The binder, a nanobody, covered a surface made mostly of loops on an EVE domain-containing protein from an unclassified Conexibacter. Helices and a strand contributed several glutamates, near nonpolar proline, leucine and tryptophan side chains, while the loops also offered basic residues, glutamine and glycine.

Target sequence: MSTTWVLTCSPENYAATRAHAFGAIGIKQRNRRRASRIAVDDRVVLYLTGLQELAASVVVTGALTPNDELIWPDRSGTIDIYPWRFPTRPEHVPDEAEWIPAATLVDALDHIQKWPRAHWTLAFQGQLRPVSAHDEQVLVERLRAAETATVGS

Starting nanobody, numbered sequentially rather than by an antibody scheme: QVQLVESGGGLVQAGGSLRLSCAASGFTFGSSVMAWYRQAPGKEREWVAAISNSGGYTRYADSVKGRFTISRDNAKNTVYLQMNSLKPEDTAVYYCNVNEIYDFDYAETYWGQGTQVTVSA

Predicted structure:
Amino acid sequence: MSTTWVLTCSPENYAATRAHAFGAIGIKQRNRRRASRIAVDDRVVLYLTGLQELAASVVVTGALTPNDELIWPDRSGTIDIYPWRFPTRPEHVPDEAEWIPAATLVDALDHIQKWPRAHWTLAFQGQLRPVSAHDEQVLVERLRAAETATVGS
Amino acid sequence: QVQLVESGGGLVQAGGSLRLSCAASGFTFGSSVMAWYRQAPGKEREWVAAISNSGGYTRYADSVKGRFTISRDNAKNTVYLQMNSLKPEDTAVYYCNVNEIYDFDYAETYWGQGTQVTVSA
Repeated sequence: MSTTWVLTCSPENYAATRAHAFGAIGIKQRNRRRASRIAVDDRVVLYLTGLQELAASVVVTGALTPNDELIWPDRSGTIDIYPWRFPTRPEHVPDEAEWIPAATLVDALDHIQKWPRAHWTLAFQGQLRPVSAHDEQVLVERLRAAETATVGS
Repeated sequence: QVQLVESGGGLVQAGGSLRLSCAASGFTFGSSVMAWYRQAPGKEREWVAAISNSGGYTRYADSVKGRFTISRDNAKNTVYLQMNSLKPEDTAVYYCNVNEIYDFDYAETYWGQGTQVTVSA
């Protein structure tokens, strides 16, 4: 049984992940313990903080491992902000124009609905959390549709 | 201590322009996504615009697209909102926001005190 997770990252860190062909996702040191619950074949949906958009989904293909290769530089440019990585492959990767505003999902996702509507963004605070099977279906269908729209353009 | 201080609000006639500024301190500004929100009397605070840490990504609420421009100057730790073609419905207190700070291990949101924008017919 696979689990779907939502991973929060900055738009610039997402761009680095995309430039690396979605071959890995990065985990901050402080989230290593939570991330250890992610298994091979789990899905990870990428949420862009500040923009409040869902950008892509990937599938985990291997175990969490330490790695210091410079993919996601810190503000100094010399240290990677993600010392822990999962190898992944892309699942649904729409272009920027088709990224999904999370505000359009406020009434559809169980994960969001347990928060007050005025404060729905609290559902995406923190780097990482799992979602229900219902929310997985909603997210995957919306990302698949967004990817189809990208190809049609 | 995180501080966000907005300025540049005021009274302006419909069709006019204002430029808001938000001076930031107490965190690594250039590593943080910044946003503007607004709150009209009796309404919930609503998102207006956001800008990524390098400025490479910007987003706008549909109600302000084409009229408002968000920008930042990382050397001055300042984010701006240029507001053109103002309408009475833009009347609100405008708040600067940061909700992911590289230096902290959590998902905490910080707000400025706000600056009033009033657009007369």

All structures and changes in binding described here were computed, and none was measured in the lab. Each candidate was built on the best design so far, called the baseline, and compared with it.

Carrying S31Y and R59W, the first candidate was predicted to bind far worse than the starting design. The binder's Ser31, in CDR1, had no stable contact, but its Arg59, in CDR2, lay against target Leu51 and formed salt bridges with target Glu53 and Glu96. The candidate could not be placed reliably on the target. Loss of the positive charge beside those acids was a likely cause, although the mutations were not separated.

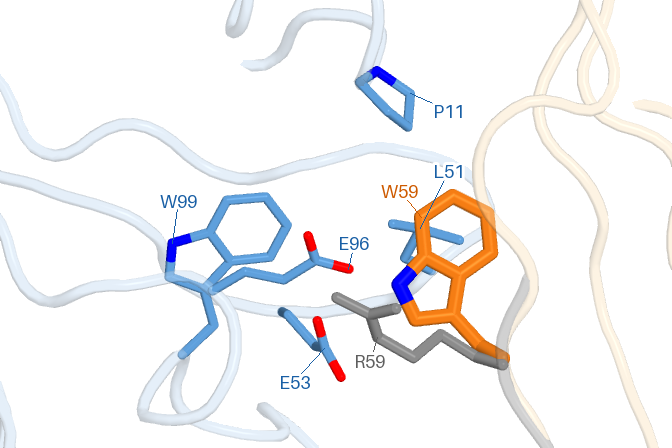
R59W laid onto the earlier pose near target Leu51, Glu53 and Glu96, with the old side chain gray, the new one orange and target residues blue. Dashes in these pictures mark polar contacts in a single prediction; the text goes by what most predictions agree on, which may be fewer bonds.

With T28Q and S52K applied, predicted binding was greatly reduced. Binder Thr28, in CDR1, had only grazed target Arg75, whereas binder Ser52, in CDR2, rested on target Pro11 and hydrogen-bonded to target Glu12. No dependable binding geometry emerged. Lysine might seem a good partner for glutamate, but it may have been too long for the space that serine occupied.

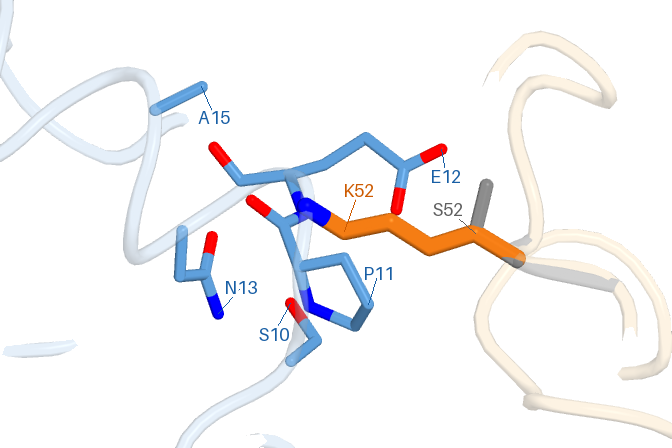
S52K laid onto the earlier pose, with target Pro11, Glu12 and Asn13.

Due to Y57L alone, the modelled interaction was severely undermined. The binder's Tyr57, in CDR2, had packed against target Pro11, Leu51, Glu96 and Trp99, and with leucine the binder's placement became uncertain. Hydrophobicity was apparently not enough, as a broad, flat ring can span a patch that a shorter, branched side chain cannot.

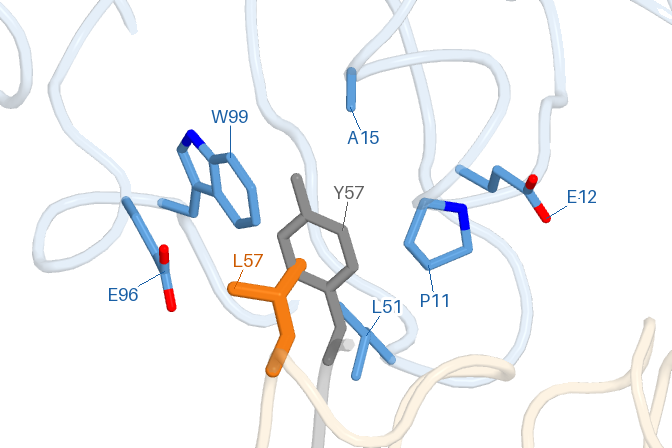
Y57L among target Pro11, Leu51, Glu96 and Trp99.

The expected effect of R59F and A107P on affinity was strongly detrimental. Phenylalanine could not replace the salt bridges of binder Arg59, and proline restricted the CDR3 backbone where Ala107 had touched target Gln125. Either could have explained why no credible complex was found, and the starting design remained the baseline.

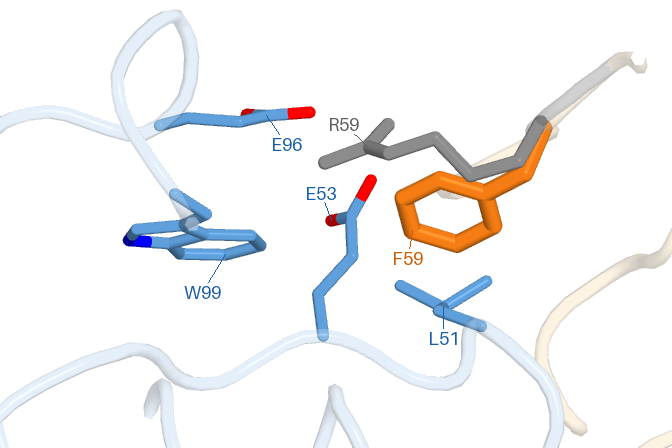
R59F laid onto the earlier pose, with target Leu51, Glu53, Glu96 and Trp99.

Relative to the baseline, T28Y and N53S made the nanobody a better predicted binder. Its new Tyr28 packed against target Arg75, a pairing that suits an aromatic ring and a flat, positively charged guanidinium group. In CDR2, Asn53 had simply leaned on target Glu12, while Ser53 hydrogen-bonded to it through both backbone and side chain. Either gain may have outweighed the loss of a hydrogen bond from binder Thr109 to target Gln125. Both mutations were carried forward.

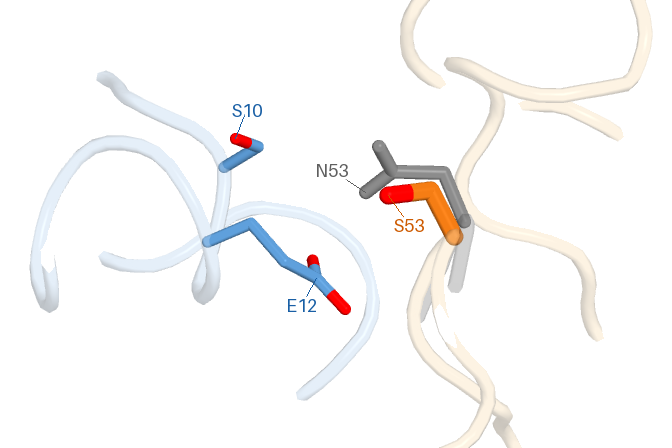
N53S beside target Ser10 and Glu12.

Carrying S52V and S53Y, the next candidate was computed to bind far worse than the new baseline. Both binder serines had hydrogen-bonded to target Glu12, and without them the nanobody had no well-defined position. Valine lacks a hydroxyl and tyrosine holds its own far from the backbone, so the pair probably dismantled the close arrangement of donors around the carboxylate.

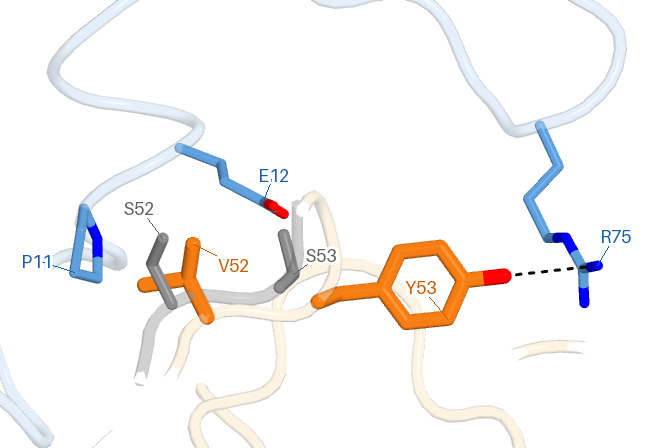
S52V and S53Y with target Pro11, Glu12 and Arg75.

With G56A applied, predicted binding was enhanced. This CDR2 residue only brushed target Glu12 before and after, and binder Arg59 lost its packing against target Glu96, so the contacts did not explain the gain. Alanine allows fewer backbone conformations than glycine and may have steadied the loop. The mutation joined the baseline.

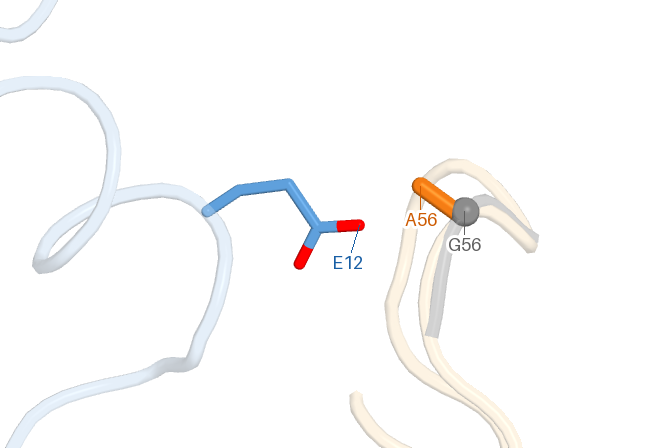
G56A near target Glu12.

Due to I101V and Y102N, both in CDR3, the modelled interaction was reinforced. Binder position 101 had no lasting contact with either side chain. Tyr102 of the binder had lain against target Asp74 and Ile81, whereas Asn102 made no persistent contact. Elsewhere, binder Arg59 regained its packing against target Glu96, and binder Asp105 came away from target Arg30. These exchanges gave no clear reason for the improvement, but the tyrosine's contacts were evidently dispensable. Both mutations were kept.

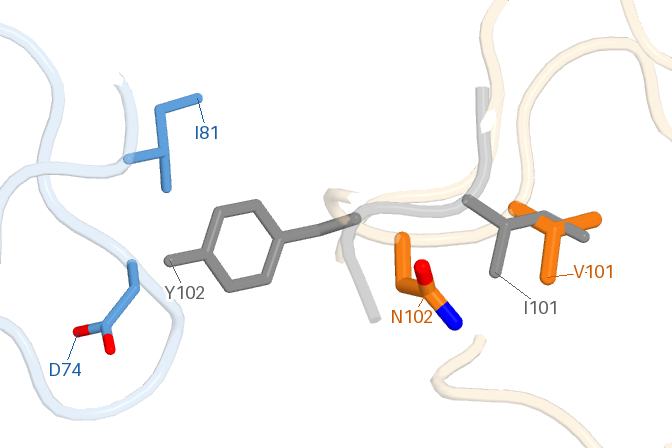
Y102N and I101V with target Asp74 and Ile81.

The predicted effect of Y106L on affinity was detrimental. In the baseline, Tyr106 in CDR3 shared a backbone-to-backbone hydrogen bond with target Gly126, while Leu106 merely skimmed target Arg34, Gly126 and Gln127. Leucine has the same backbone groups, so the tyrosine side chain presumably helped to hold the loop where that bond could form.

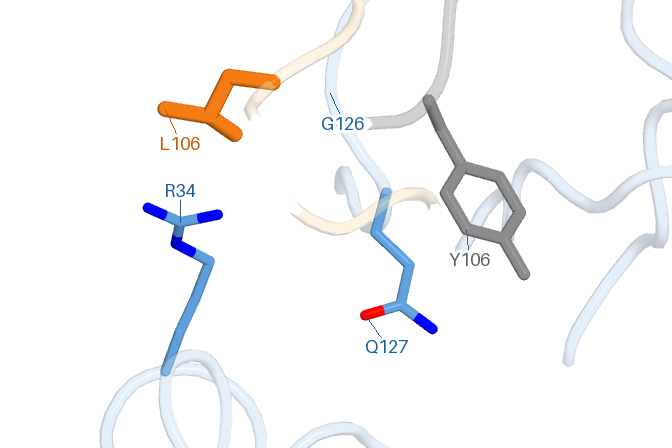
Y106L near target Arg34, Gly126 and Gln127, with the old binder laid onto the new pose.

Compared with the baseline, V33D and E100R gave a roughly equivalent predicted binder. Val33, in CDR1, had packed against target Thr49 and Gly50. Aspartate kept that packing and hydrogen-bonded to both, but brought its negative charge close to target Glu12. In CDR3, Arg100 gave up the contact that Glu100 had made with target Thr49, and the hydrogen bond from framework Tyr37 to target Gln52 also disappeared. Gains and losses seemed to cancel, and neither mutation was adopted.

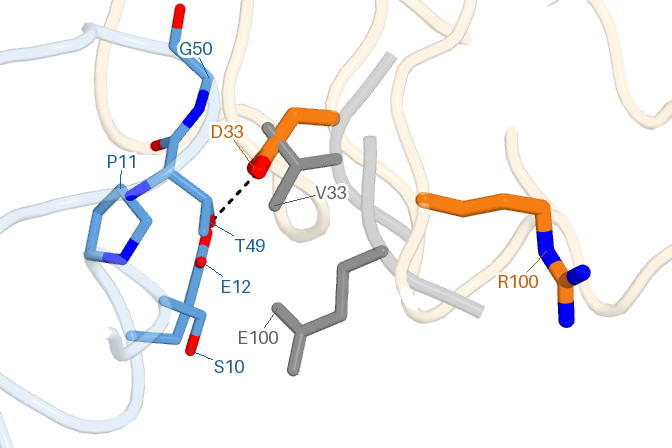
V33D and E100R with target Glu12, Thr49 and Gly50.

Carrying S52G and S53K, the nanobody was expected to bind worse than the baseline. Its Gly52 lost the serine's hydrogen bond and hardly reached target Pro11 and Glu12. Its Lys53 kept the backbone bond to Glu12 and added a hydrogen bond to target Asn13, but the side chain only lay against the glutamate, without a salt bridge. New contacts from binder Val33 and Trp47 apparently did not make up for the missing hydroxyls.

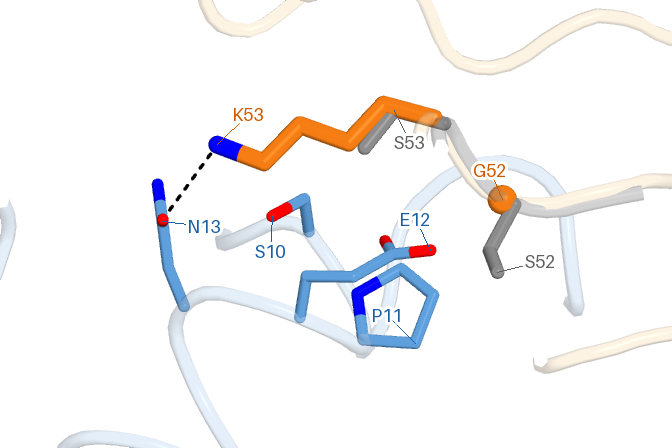
S53K and S52G beside target Pro11, Glu12 and Asn13.

With S53T and A107G applied, computed binding was sharply reduced. Binder Thr53 preserved the serine's hydrogen bonds to target Glu12, and binder position 107 stayed in marginal contact with target Gln125. The only contact lost was the packing of binder Arg59 against target Glu96, which hardly explained so large a drop. Crowding by threonine's methyl group or a loosening of CDR3 by glycine were both possible.

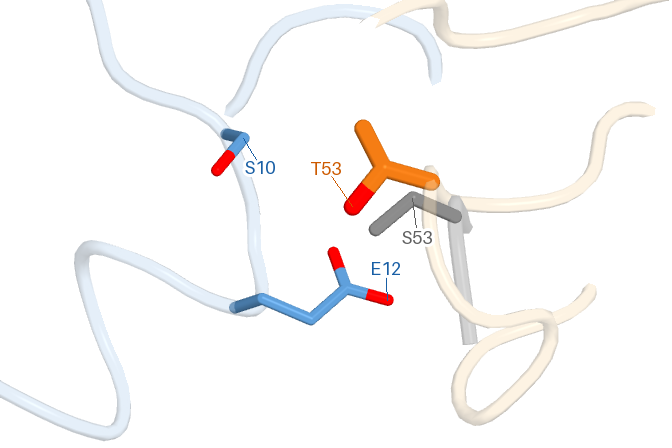
S53T beside target Ser10 and Glu12.

Due to Y28E, the predicted interaction was badly undermined. The binder's Glu28 formed a salt bridge with target Arg75 in place of the tyrosine's packing, and the nanobody shifted on the target. This single mutation suggested that the ring was worth more than a complementary charge, perhaps because exposed salt bridges compete with water and offer little nonpolar surface.

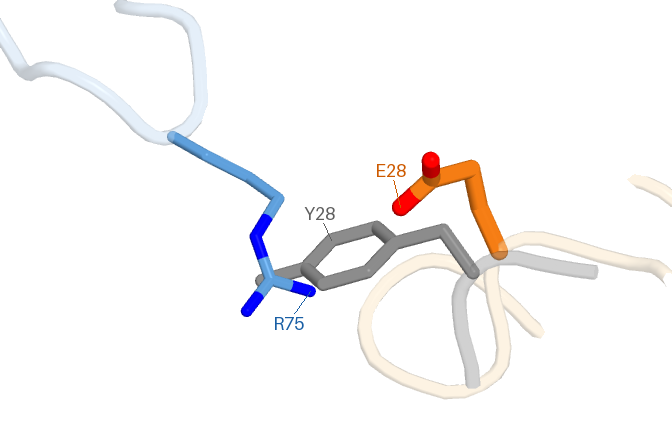
Y28E next to target Arg75.

For V33D alone, the expected effect on affinity was detrimental. Binder Asp33 again hydrogen-bonded to target Thr49 and the backbone of Gly50, again sat near the like charge of target Glu12, and again the bond from binder Tyr37 to target Gln52 was lost. This time the packing against Thr49 went too. Repulsion and the cost of stripping water from a carboxylate probably outweighed the new bonds, and the comparison implied that E100R had offset this penalty earlier.

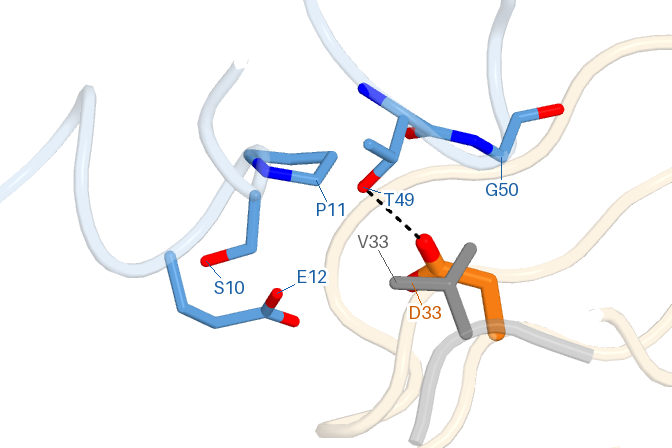
V33D among target Glu12, Thr49 and Gly50.

Relative to the baseline, Y28T and Y106R made the nanobody a much poorer predicted binder. Its Thr28 no longer engaged target Arg75, and its Arg106 only grazed target Gly126, where tyrosine had made a backbone bond. The binder shifted, bringing its Asp103 against target Tyr82 and its Phe104 against target Leu7 and Ile27. Replacing either tyrosine alone had already been costly, so both losses may have contributed.

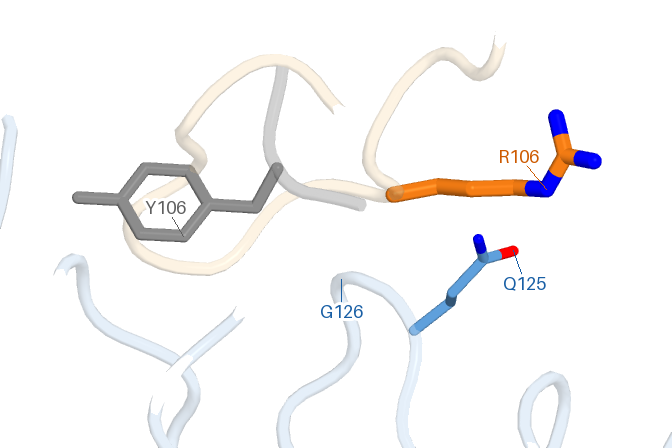
Y106R near target Gln125 and Gly126, with the old binder laid onto the new pose.

Carrying F104Y and Y106F, the binder was modelled as binding worse than the baseline. The swap merely moved a hydroxyl between CDR3 rings, yet position 104 lost its backbone hydrogen bond to target Arg30, leaving a faint contact with target Lys28, and position 106 lost its bond to target Gly126. Binder Asn102 gained a backbone bond to that lysine. The loop's placement appeared sensitive even to conservative changes, though neither mutation could be singled out.

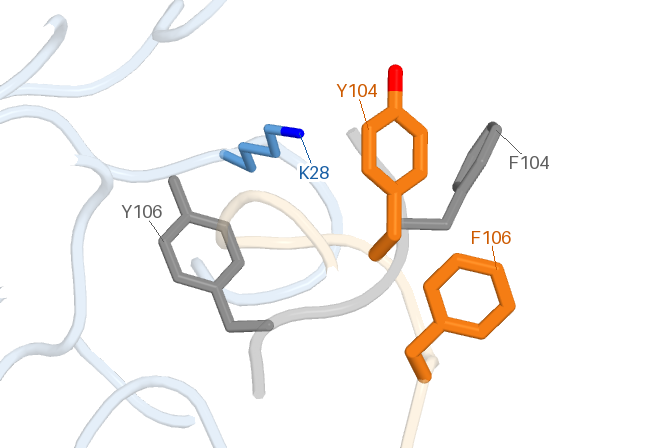
Y106F and F104Y with target Lys28, the old binder laid onto the new pose.

With R59P applied, predicted binding was greatly reduced. The salt bridges to target Glu53 and Glu96 were gone, and the nanobody adopted a different pose, with its Pro59 against target His119 and Leu122. Proline may also have distorted the backbone, but the lost positive charge was common to all the replacements tried at this position.

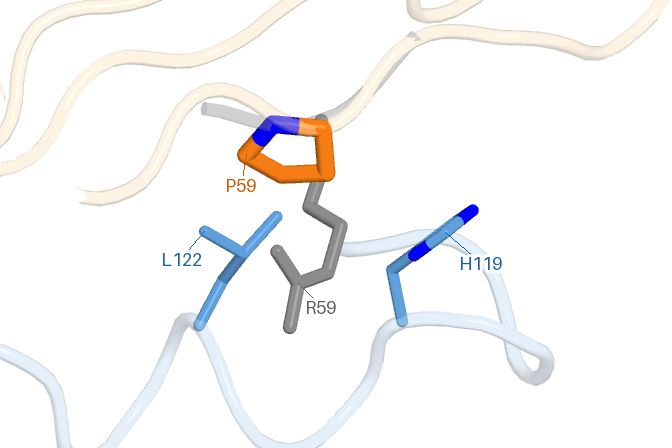
R59P with target His119 and Leu122, the old binder laid onto the new pose.

Due to S52Q and N102P, the computed interaction was severely undermined. No trustworthy arrangement of the complex remained. Binder Asn102 had made no regular contact, although proline there could have bent CDR3. Glutamine lengthened the side chain that had fitted against target Pro11 and Glu12, and the result matched those of the other candidates with a larger residue at binder position 52.

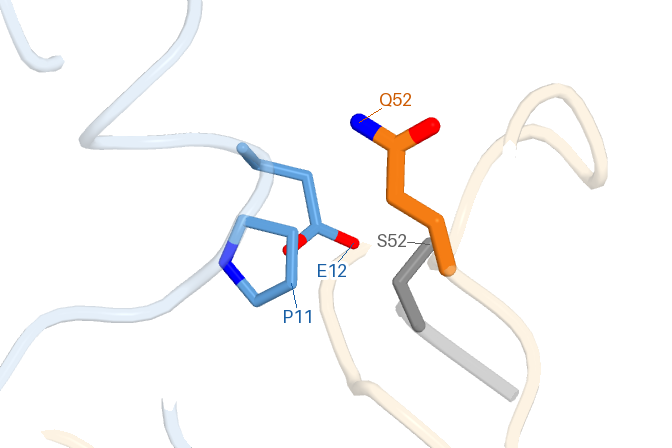
S52Q beside target Pro11 and Glu12.

The best design overall was therefore the baseline carrying T28Y, N53S, G56A, I101V and Y102N. It was predicted to bind far better than the starting nanobody, and its interface was modelled with confidence.

Final sequence: QVQLVESGGGLVQAGGSLRLSCAASGFYFGSSVMAWYRQAPGKEREWVAAISSSGAYTRYADSVKGRFTISRDNAKNTVYLQMNSLKPEDTAVYYCNVNEVNDFDYAETYWGQGTQVTVSA

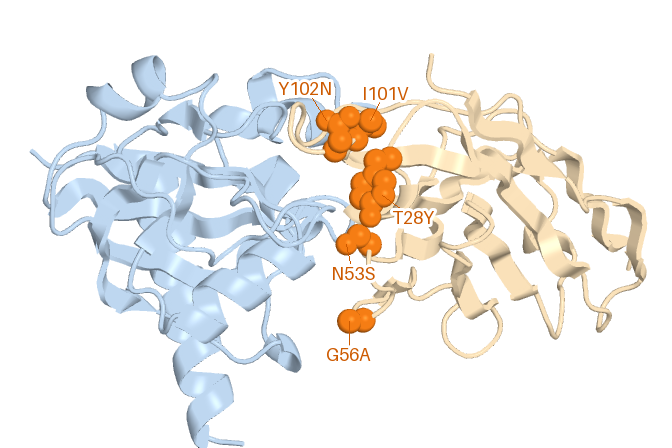
The whole final complex, with the target pale blue, the binder pale orange and the side chains that differ from the start as orange spheres.

The predictions favored a binder anchored by CDR2. Serines at binder positions 52, 53 and 54 supplied compact hydrogen-bond donors to target Glu12, Tyr57 spread an aromatic ring across target Pro11, Leu51 and Trp99, and Arg59 paired with target Glu53 and Glu96. Alanine was preferred to glycine at binder position 56. In CDR1, the favored residues were tyrosine at 28, against target Arg75, and uncharged valine at 33, against target Thr49 and Gly50, while framework Tyr37 bonded to target Gln52. CDR3 attached mainly through the backbones of Asp103, Phe104 and Tyr106, to target Lys28, Arg30 and Gly126 respectively, and did best with both rings unchanged and with valine and asparagine at 101 and 102.

The predictions argued against removing the binder's rings at 28, 57 or 106, giving up its arginine at 59, or introducing aspartate alone at 33. They also disfavored replacing the serines at 52 and 53, although those mutations always came in pairs. On this surface, a new salt bridge or hydrogen bond was a poor trade whenever it displaced a close fit that was already there.